Student: The target is bacterial lytic murein transglycosylase B: MKPFFITCLLLSNFIFADYSQHQEAQEVIELLVSEHDFDKSYVEAILRSANKQEKILQSMSQPAEFTWTWERYRKLFLEDKRIANGKKFIQDNSELFDRVENEFGVPREIITSILGVETRYGKIQGNYRVLDSLVTLGFDFPRRSKFFKSELIQFFLLTRENNLDINSVEGSYAGAMGYGQFISSSYRNFAVDYDGDGYADLFNSVPDAVASIANYLKIHGWKRGGAIVTKVELNKVSKTFKHQANLNKYIPLKFTEGLNKEYIVQEGDSLLSIAIENDLNVKNLMSLNKIKNKNLIQVGQTIIINVPNDSYFMGDDNFIAITKYNRSHFYAKAVYDLSLEFKN

The starting minibinder is: GIDFDELEDLLSELIEAIYDLLDDGDPETIKKGFEAFDAAADFLASNGDDEFFEDAYEYRSSLYNEAKANPSSSRIANILQEIFKFFIRL

Predicted structure:
């Protein structure tokens, strides 16, 4: 029994080193050979060249307690250089965007916003070998194994169709590729050869990347001239809002940000009591109001407090289309908000 | 719990390092990129003790050593962006 434990550990490590022999690989090899005319020895050689990437498995995990607020999330995406670089990208590609908007009905600001969020306008497309990402996730990530095995098959097809060296293609930890971070199936199904050179090149062709994002959104329900979100005033409409959203297939949305309000100091108040009543830190309250001595406030004095303020929206068809790119409502709202910054 | 004010400051500095690396392949800029990576690793060590973050240290060593053996501003910028995505996904 004792020698078997050591032997099992060594065999397990060896199996990790050679994916062509991996139990989960056999279905993929069979499908590629029997249904897609790949040479078996070629497929096996490629899988032998793949490396397990433990860091990819860790990137797919989610800690249960690590949750961003909308305000903090938004701030990290709507930073000054991302906004400025997006404005420049639109300016530099104005003629291309004229054609793409006319053909696909997707605004340049939305396409540019997705490019900015995904790859900082193509500057950072990822350095993982896509082969490594897909075999690691397809063979060693049981929760999503079926999906990533399917994407690995698509990757073999994609690289053959586009004359790409399968060992050299790079992308995200999850196998997302190019300017718009398309996964293999999305690349094959939705990418557009817009510059007419015979290939949809999402790594190097700005026209292809821009048109492909536009085509993706159009196919996933983007409506020309349609709304993305509609702000809702919450007078006496909370019942009507939910009912109307369900009838028209809108997504009800709530986003919370800090709002500065005036507060008039009352008899018996202290900065501590005001902070406690409003869930504030006393030092932050002092800083916001330029108060140096927390004990020197007077009845009738106006101070500024920062309180949570909820904004409500209906997420329309075009918001839903953005969520097909990434299901996160924070992501889709950040894409929308960033797109508004480009219109200045 | 996690100090989100500290994390937000860390990620803002990481974003600035990314932009510096995109503008400039200078050895000092690359060195500062590695310092940003180390700051993110130190934050994980100081603020997380679940197995998820312990494993992040070990896989980080492989990525860090690979980048250090053939450093470039693009490779370091991609590493920092992966760290950003890791935190912001959360």

Tutor: All structures and binding outcomes here are computed predictions, not measurements.

Student: Binder Leu22 rests against target Lys123 and Ile124, while binder Gln81 hydrogen-bonds to target Arg120 and touches Ile124. Is Leu22Ile/Gln81Val predicted to be neutral for binding?

Tutor: No, it's strongly detrimental, with no reliable placement on the target. Valine cannot make glutamine's hydrogen bond, and both replacements branch near the backbone, which may suit helices poorly.

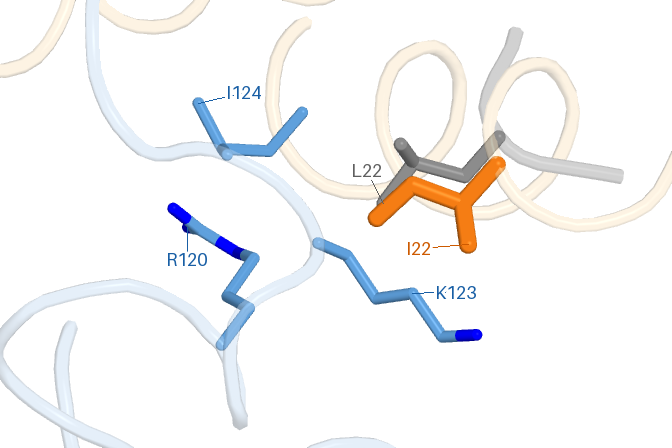
Leu22Ile beside target Lys123 and Ile124, with the old side chain gray, the new orange and target residues blue. Each close-up shows one of several predicted models, with close polar atoms joined by dashes; some don't hold up in repeat predictions, and the text doesn't count them.

Student: Phe4 contacts target Phe66, Thr67, Trp68 and Arg72; Glu58 has no steady partner. Would Phe4Met/Glu58Ser be a predicted gain or loss?

Tutor: A gain, making this the working design. Met4 keeps only Trp68 and Arg72, and Ser58 remains unengaged. The contacts don't explain the improvement.

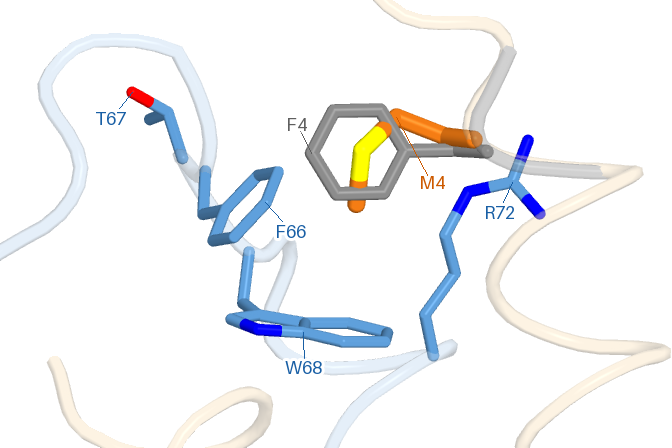
Phe4Met near target Phe66, Trp68 and Arg72.

Student: Glu8 forms salt bridges with target Arg72 and Lys75, Leu22 meets target Lys123 and Ile124, and Phe84 meets target Leu76 and Phe77. Is weaker binding expected after Glu8Gln/Leu22Phe/Phe84Tyr?

Tutor: Yes, far weaker, with no dependable bound arrangement. Lost charge pairing, crowding at 22 or a hydroxyl against a greasy patch could each contribute.

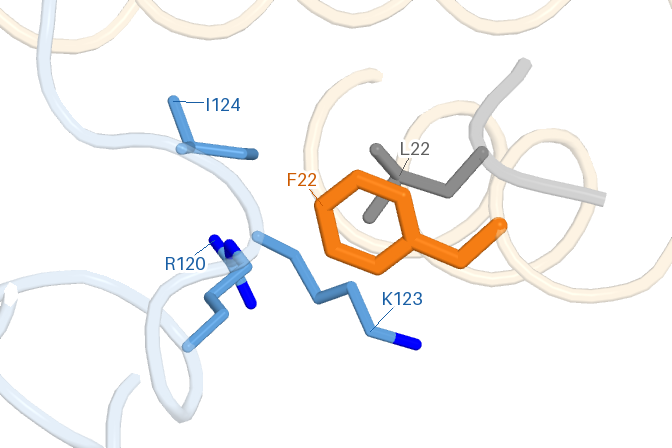
Leu22Phe, overlaid on the earlier pose, near target Lys123 and Ile124.

Student: Leu11 touches target Trp68 and Leu76, and Ile18 target Arg120. Tyr19 hydrogen-bonds to target Glu79, Arg120 and the Arg82 backbone. Is Leu11Asp/Ile18Ala/Tyr19Phe neutral in the predictions?

Tutor: No, it's very harmful, and the complex becomes uncertain. Burying aspartate against hydrophobic residues is plausibly costly, though Ile18's bulk and Tyr19's hydroxyl disappear too.

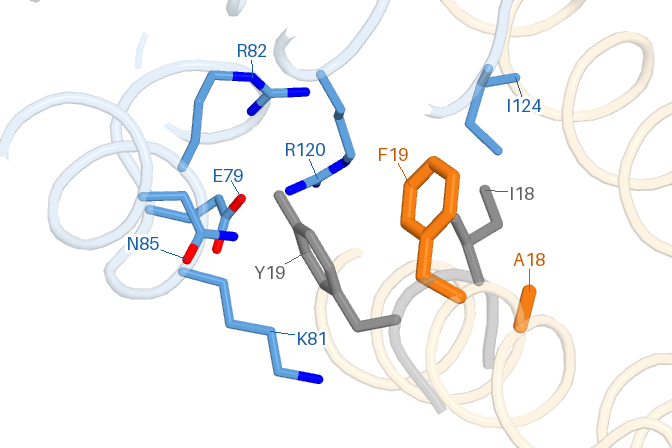
Tyr19Phe and Ile18Ala near target Glu79, Arg82 and Arg120.

Student: Ile88 sits against target Trp68, Tyr73 and Phe77, and Arg89 hydrogen-bonds to the target's Ser59 backbone. Would Ile88Val/Arg89Gly help or hurt predicted binding?

Tutor: It helps, and both changes carry forward. Val88 retains Trp68 and Phe77, while Gly89 just grazes target Gln62. Binder Phe53 reaches target Phe66, and binder Asp50 nears the like-charged target Glu65. Smaller side chains may let the binder settle differently.

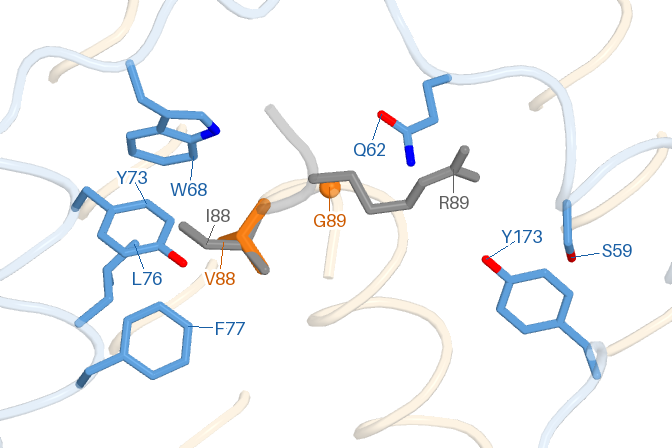
Ile88Val and Arg89Gly near target Ser59, Trp68, Tyr73 and Phe77.

Student: Leu11 and Tyr19 retain those partners, and Phe87 touches target Phe66, its backbone hydrogen-bonding to target Trp68. Does Leu11Ala/Tyr19Asn/Phe87Leu loosen modelled binding?

Tutor: No, it's about equally tight, so the working design stands. Ala11 and Leu87 preserve their predecessors' contacts, and Asn19 still bonds to Glu79 and Arg120. That may suffice, although binder Gln81 loses its Arg120 bond.

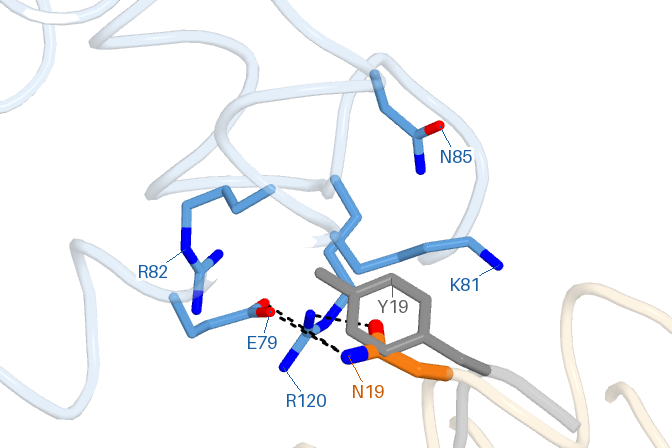
Tyr19Asn near target Glu79, Lys81 and Arg120.

Student: Asp50 lies near target Glu65, and Tyr59 leans on target Lys55. Is Asp50Leu/Tyr59Phe expected to be neutral?

Tutor: No, it's detrimental and isn't kept. Leu50 has no lasting partner, while Phe59 keeps Lys55 and adds target Tyr173. These contacts don't account for the loss, especially with a repulsion removed.

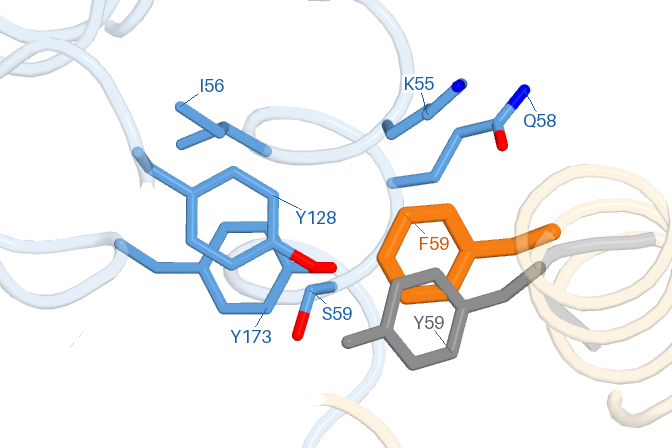
Tyr59Phe near target Lys55 and Tyr173.

Student: Asp55 brushes target Gln58, Lys85 brushes target Ser172 and Gln181, and Leu90 contacts target Phe77 and Tyr331. Would Asp55Asn/Lys85Phe/Leu90Met be a computed gain or loss?

Tutor: A gain, giving a new working design. Met90 adds target Val117 and Glu118, which Phe85 also skims; Asn55 still only brushes Gln58. Binder Glu82 gains a hydrogen bond to target Tyr128, and the Asp50 repulsion disappears. Flexible methionine may fill its site better, but its contribution isn't isolated.

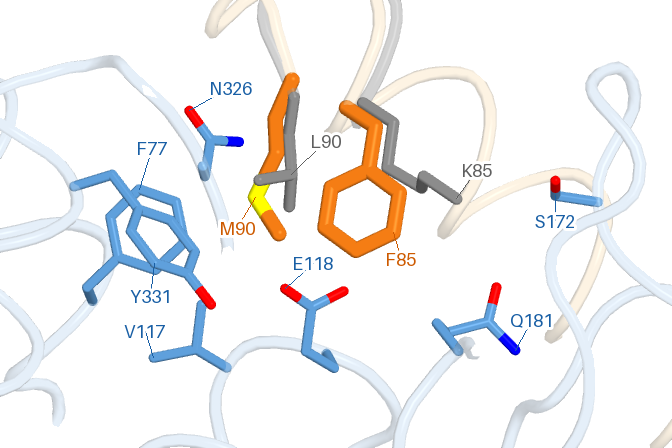
Leu90Met and Lys85Phe near target Phe77, Val117, Glu118 and Tyr331.

Student: Leu7 and Phe87 both engage target Phe66 and Trp68. Is the target predicted to be held less tightly after Leu7Asn/Phe87Glu?

Tutor: Yes, much less, and no trustworthy complex emerges. This aromatic patch probably needs nonpolar cover, which Leu87 supplied earlier but asparagine and glutamate cannot.

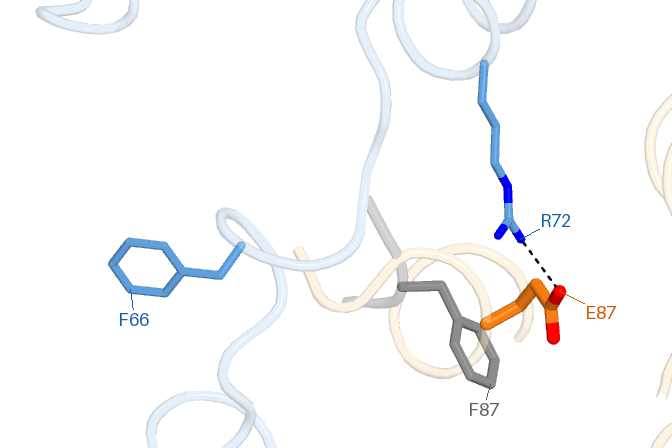
Phe87Glu near target Phe66 and Arg72.

Student: Tyr19 keeps its polar network. Tyr59 now touches target Lys55 and Ser59 and hydrogen-bonds to target Tyr128. Is Tyr19Asn/Tyr59Phe neutral for predicted binding?

Tutor: Yes, roughly, and it isn't adopted. Asn19 again bonds to target Glu79 and Arg120, while Phe59 lies against Lys55 and Tyr128. Neither tyrosine seems essential.

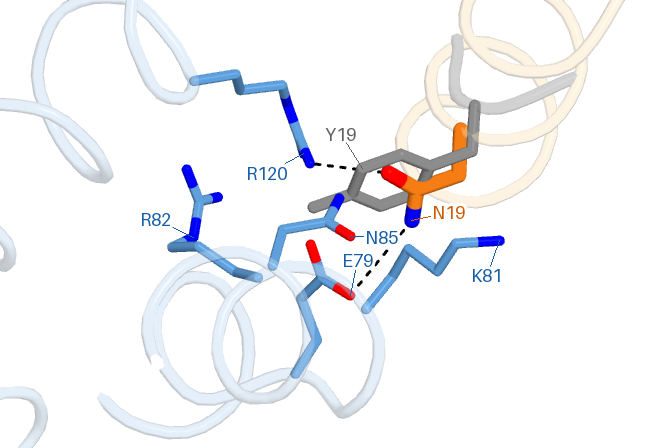
Tyr19Asn beside target Glu79, Lys81 and Arg120.

Student: Tyr19 bridges target Glu79 and Arg120, and Phe84 covers target Leu76 and Phe77. Would Tyr19Glu/Phe84Leu raise or lower predicted affinity?

Tutor: Lower it, so both are dropped. Glu19 forms a salt bridge with Arg120 but sits near negatively charged Glu79. Leu84 leaves its hydrophobic partners and merely grazes Arg120. Repulsion, lost packing or both could be responsible.

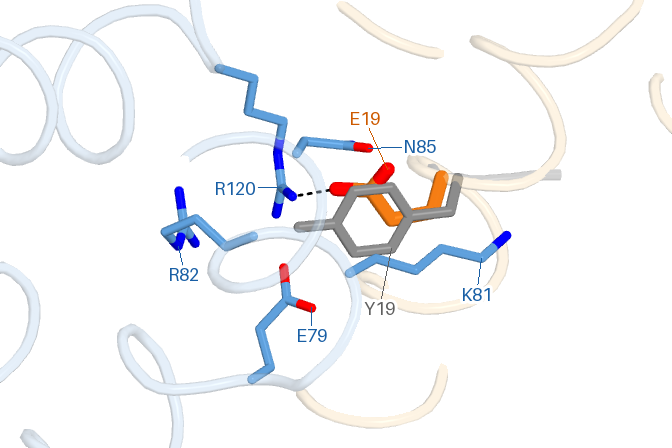
Tyr19Glu near target Glu79, Lys81 and Arg120.

Student: Phe53 now lacks a steady partner, and Phe86 lightly touches target Gln62 and Phe66. Does Phe53Ile/Phe86Met weaken computed binding?

Tutor: No, it's much the same, and the working design stays. Neither replacement makes persistent contact, suggesting these positions are peripheral.

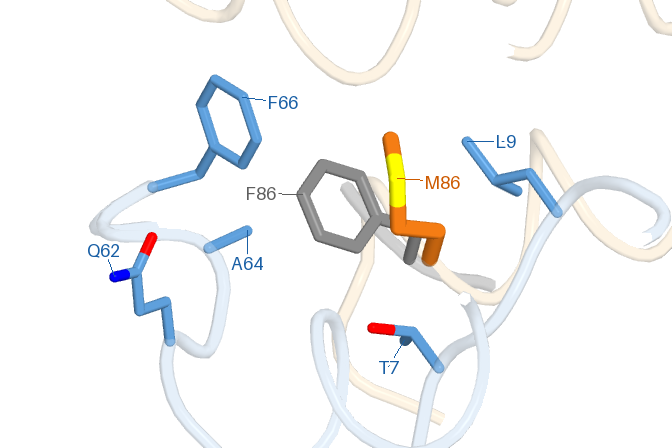
Phe86Met near target Gln62 and Phe66.

Student: Leu11 meets target Trp68 and Leu76, Tyr59 bonds to target Tyr128, and Leu63 skims target Lys55 and Tyr128. Is Leu11Ala/Tyr59Phe/Leu63Asn predicted to be neutral?

Tutor: Yes, about neutral, and it isn't retained. Ala11 keeps only Leu76, Phe59 just brushes target Ser59, and Asn63 hydrogen-bonds to Lys55. New contacts, including binder Glu8 against Trp68, may offset the losses.

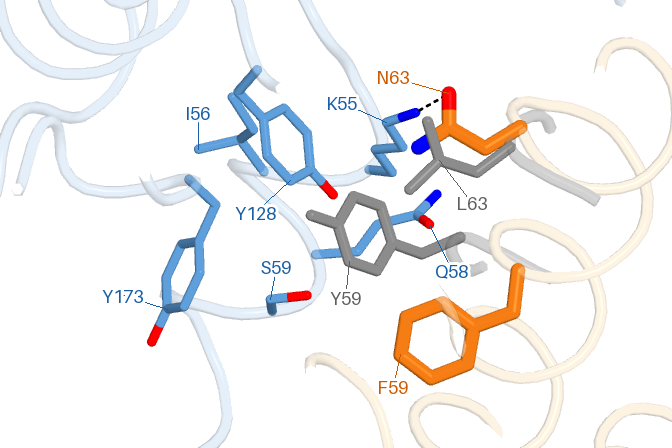
Tyr59Phe and Leu63Asn near target Lys55, Ser59 and Tyr128.

Student: Tyr59 contacts target Lys55, Ser59 and Tyr128, and Arg60 grazes that serine. Would Tyr59Ile/Arg60Gln be an expected gain or loss?

Tutor: Neither, leaving the working design unchanged. Ile59 rests on target Lys55 and Gln58, and Gln60 finds no regular partner. Position 59 apparently needs no ring.

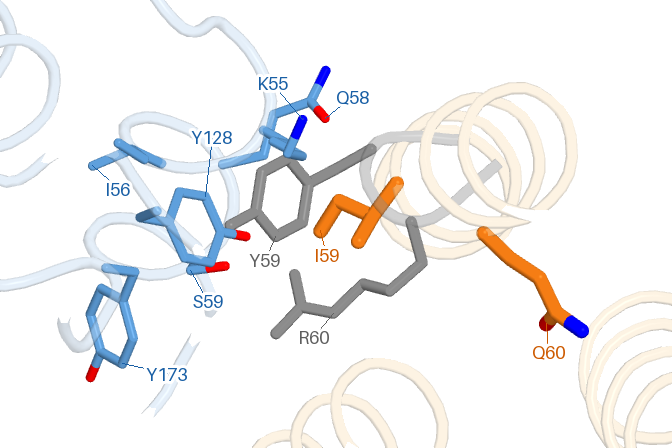
Tyr59Ile and Arg60Gln near target Lys55, Gln58 and Ser59.

Student: Met4 touches target Trp68 and Arg72, and Phe52 target Gln62 and Pro63. Will predicted binding be looser after Met4Tyr/Phe52Leu?

Tutor: No, about as tight, and neither change is kept. Tyr4 adds a hydrogen bond to the target's Thr67 backbone, Leu52 contacts target Pro63 and Phe66, and binder Val88 loses Trp68. These shifts may balance out.

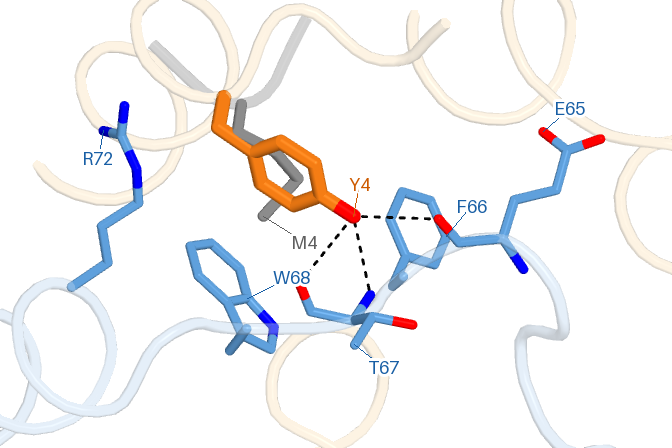
Met4Tyr near target Thr67, Trp68 and Arg72.

Student: Which design is best overall?

Tutor: The one carrying Phe4Met/Asp55Asn/Glu58Ser/Lys85Phe/Ile88Val/Arg89Gly/Leu90Met, predicted to bind far better than the start, with a confidently modelled interface: GIDMDELEDLLSELIEAIYDLLDDGDPETIKKGFEAFDAAADFLASNGDDEFFENAYSYRSSLYNEAKANPSSSRIANILQEIFFFFVGM

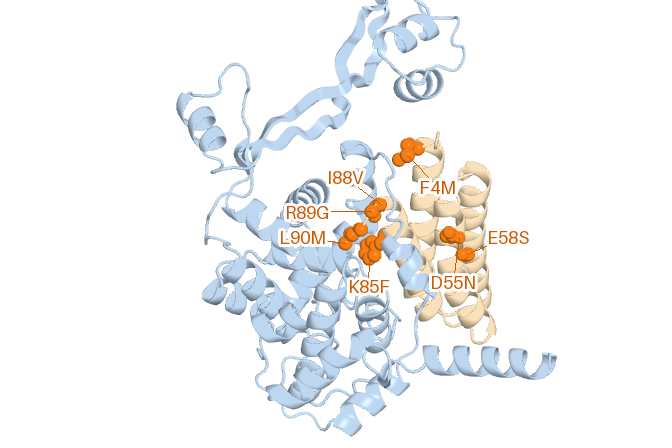
The final complex, with the target pale blue, the binder pale orange and changed side chains as orange spheres.

Student: What does this target want from a binder?

Tutor: The predictions favor nonpolar side chains at binder positions 4, 7, 11, 84, 87 and 88, covering target Phe66, Trp68, Leu76 and Phe77, with methionine at 90 reaching toward target Val117 and Tyr331. Size can vary at 4, 11 and 87, while 84 fares best as phenylalanine.

Around that core, they favor binder Asp5 and Glu8 facing target Arg72 and Lys75, and an uncharged hydrogen-bonding residue at 19 between target Glu79 and Arg120. Binder Leu22, Asn78, Gln81 and Glu82 engage the target's stretch from Arg120 to Tyr128. Binder positions 53, 59, 60 and 86 look forgiving.

They argue against charged or polar residues at 7, 11 and 87, glutamate at 19, and replacing Leu22. Because every variant combines changes, these preferences remain inferences.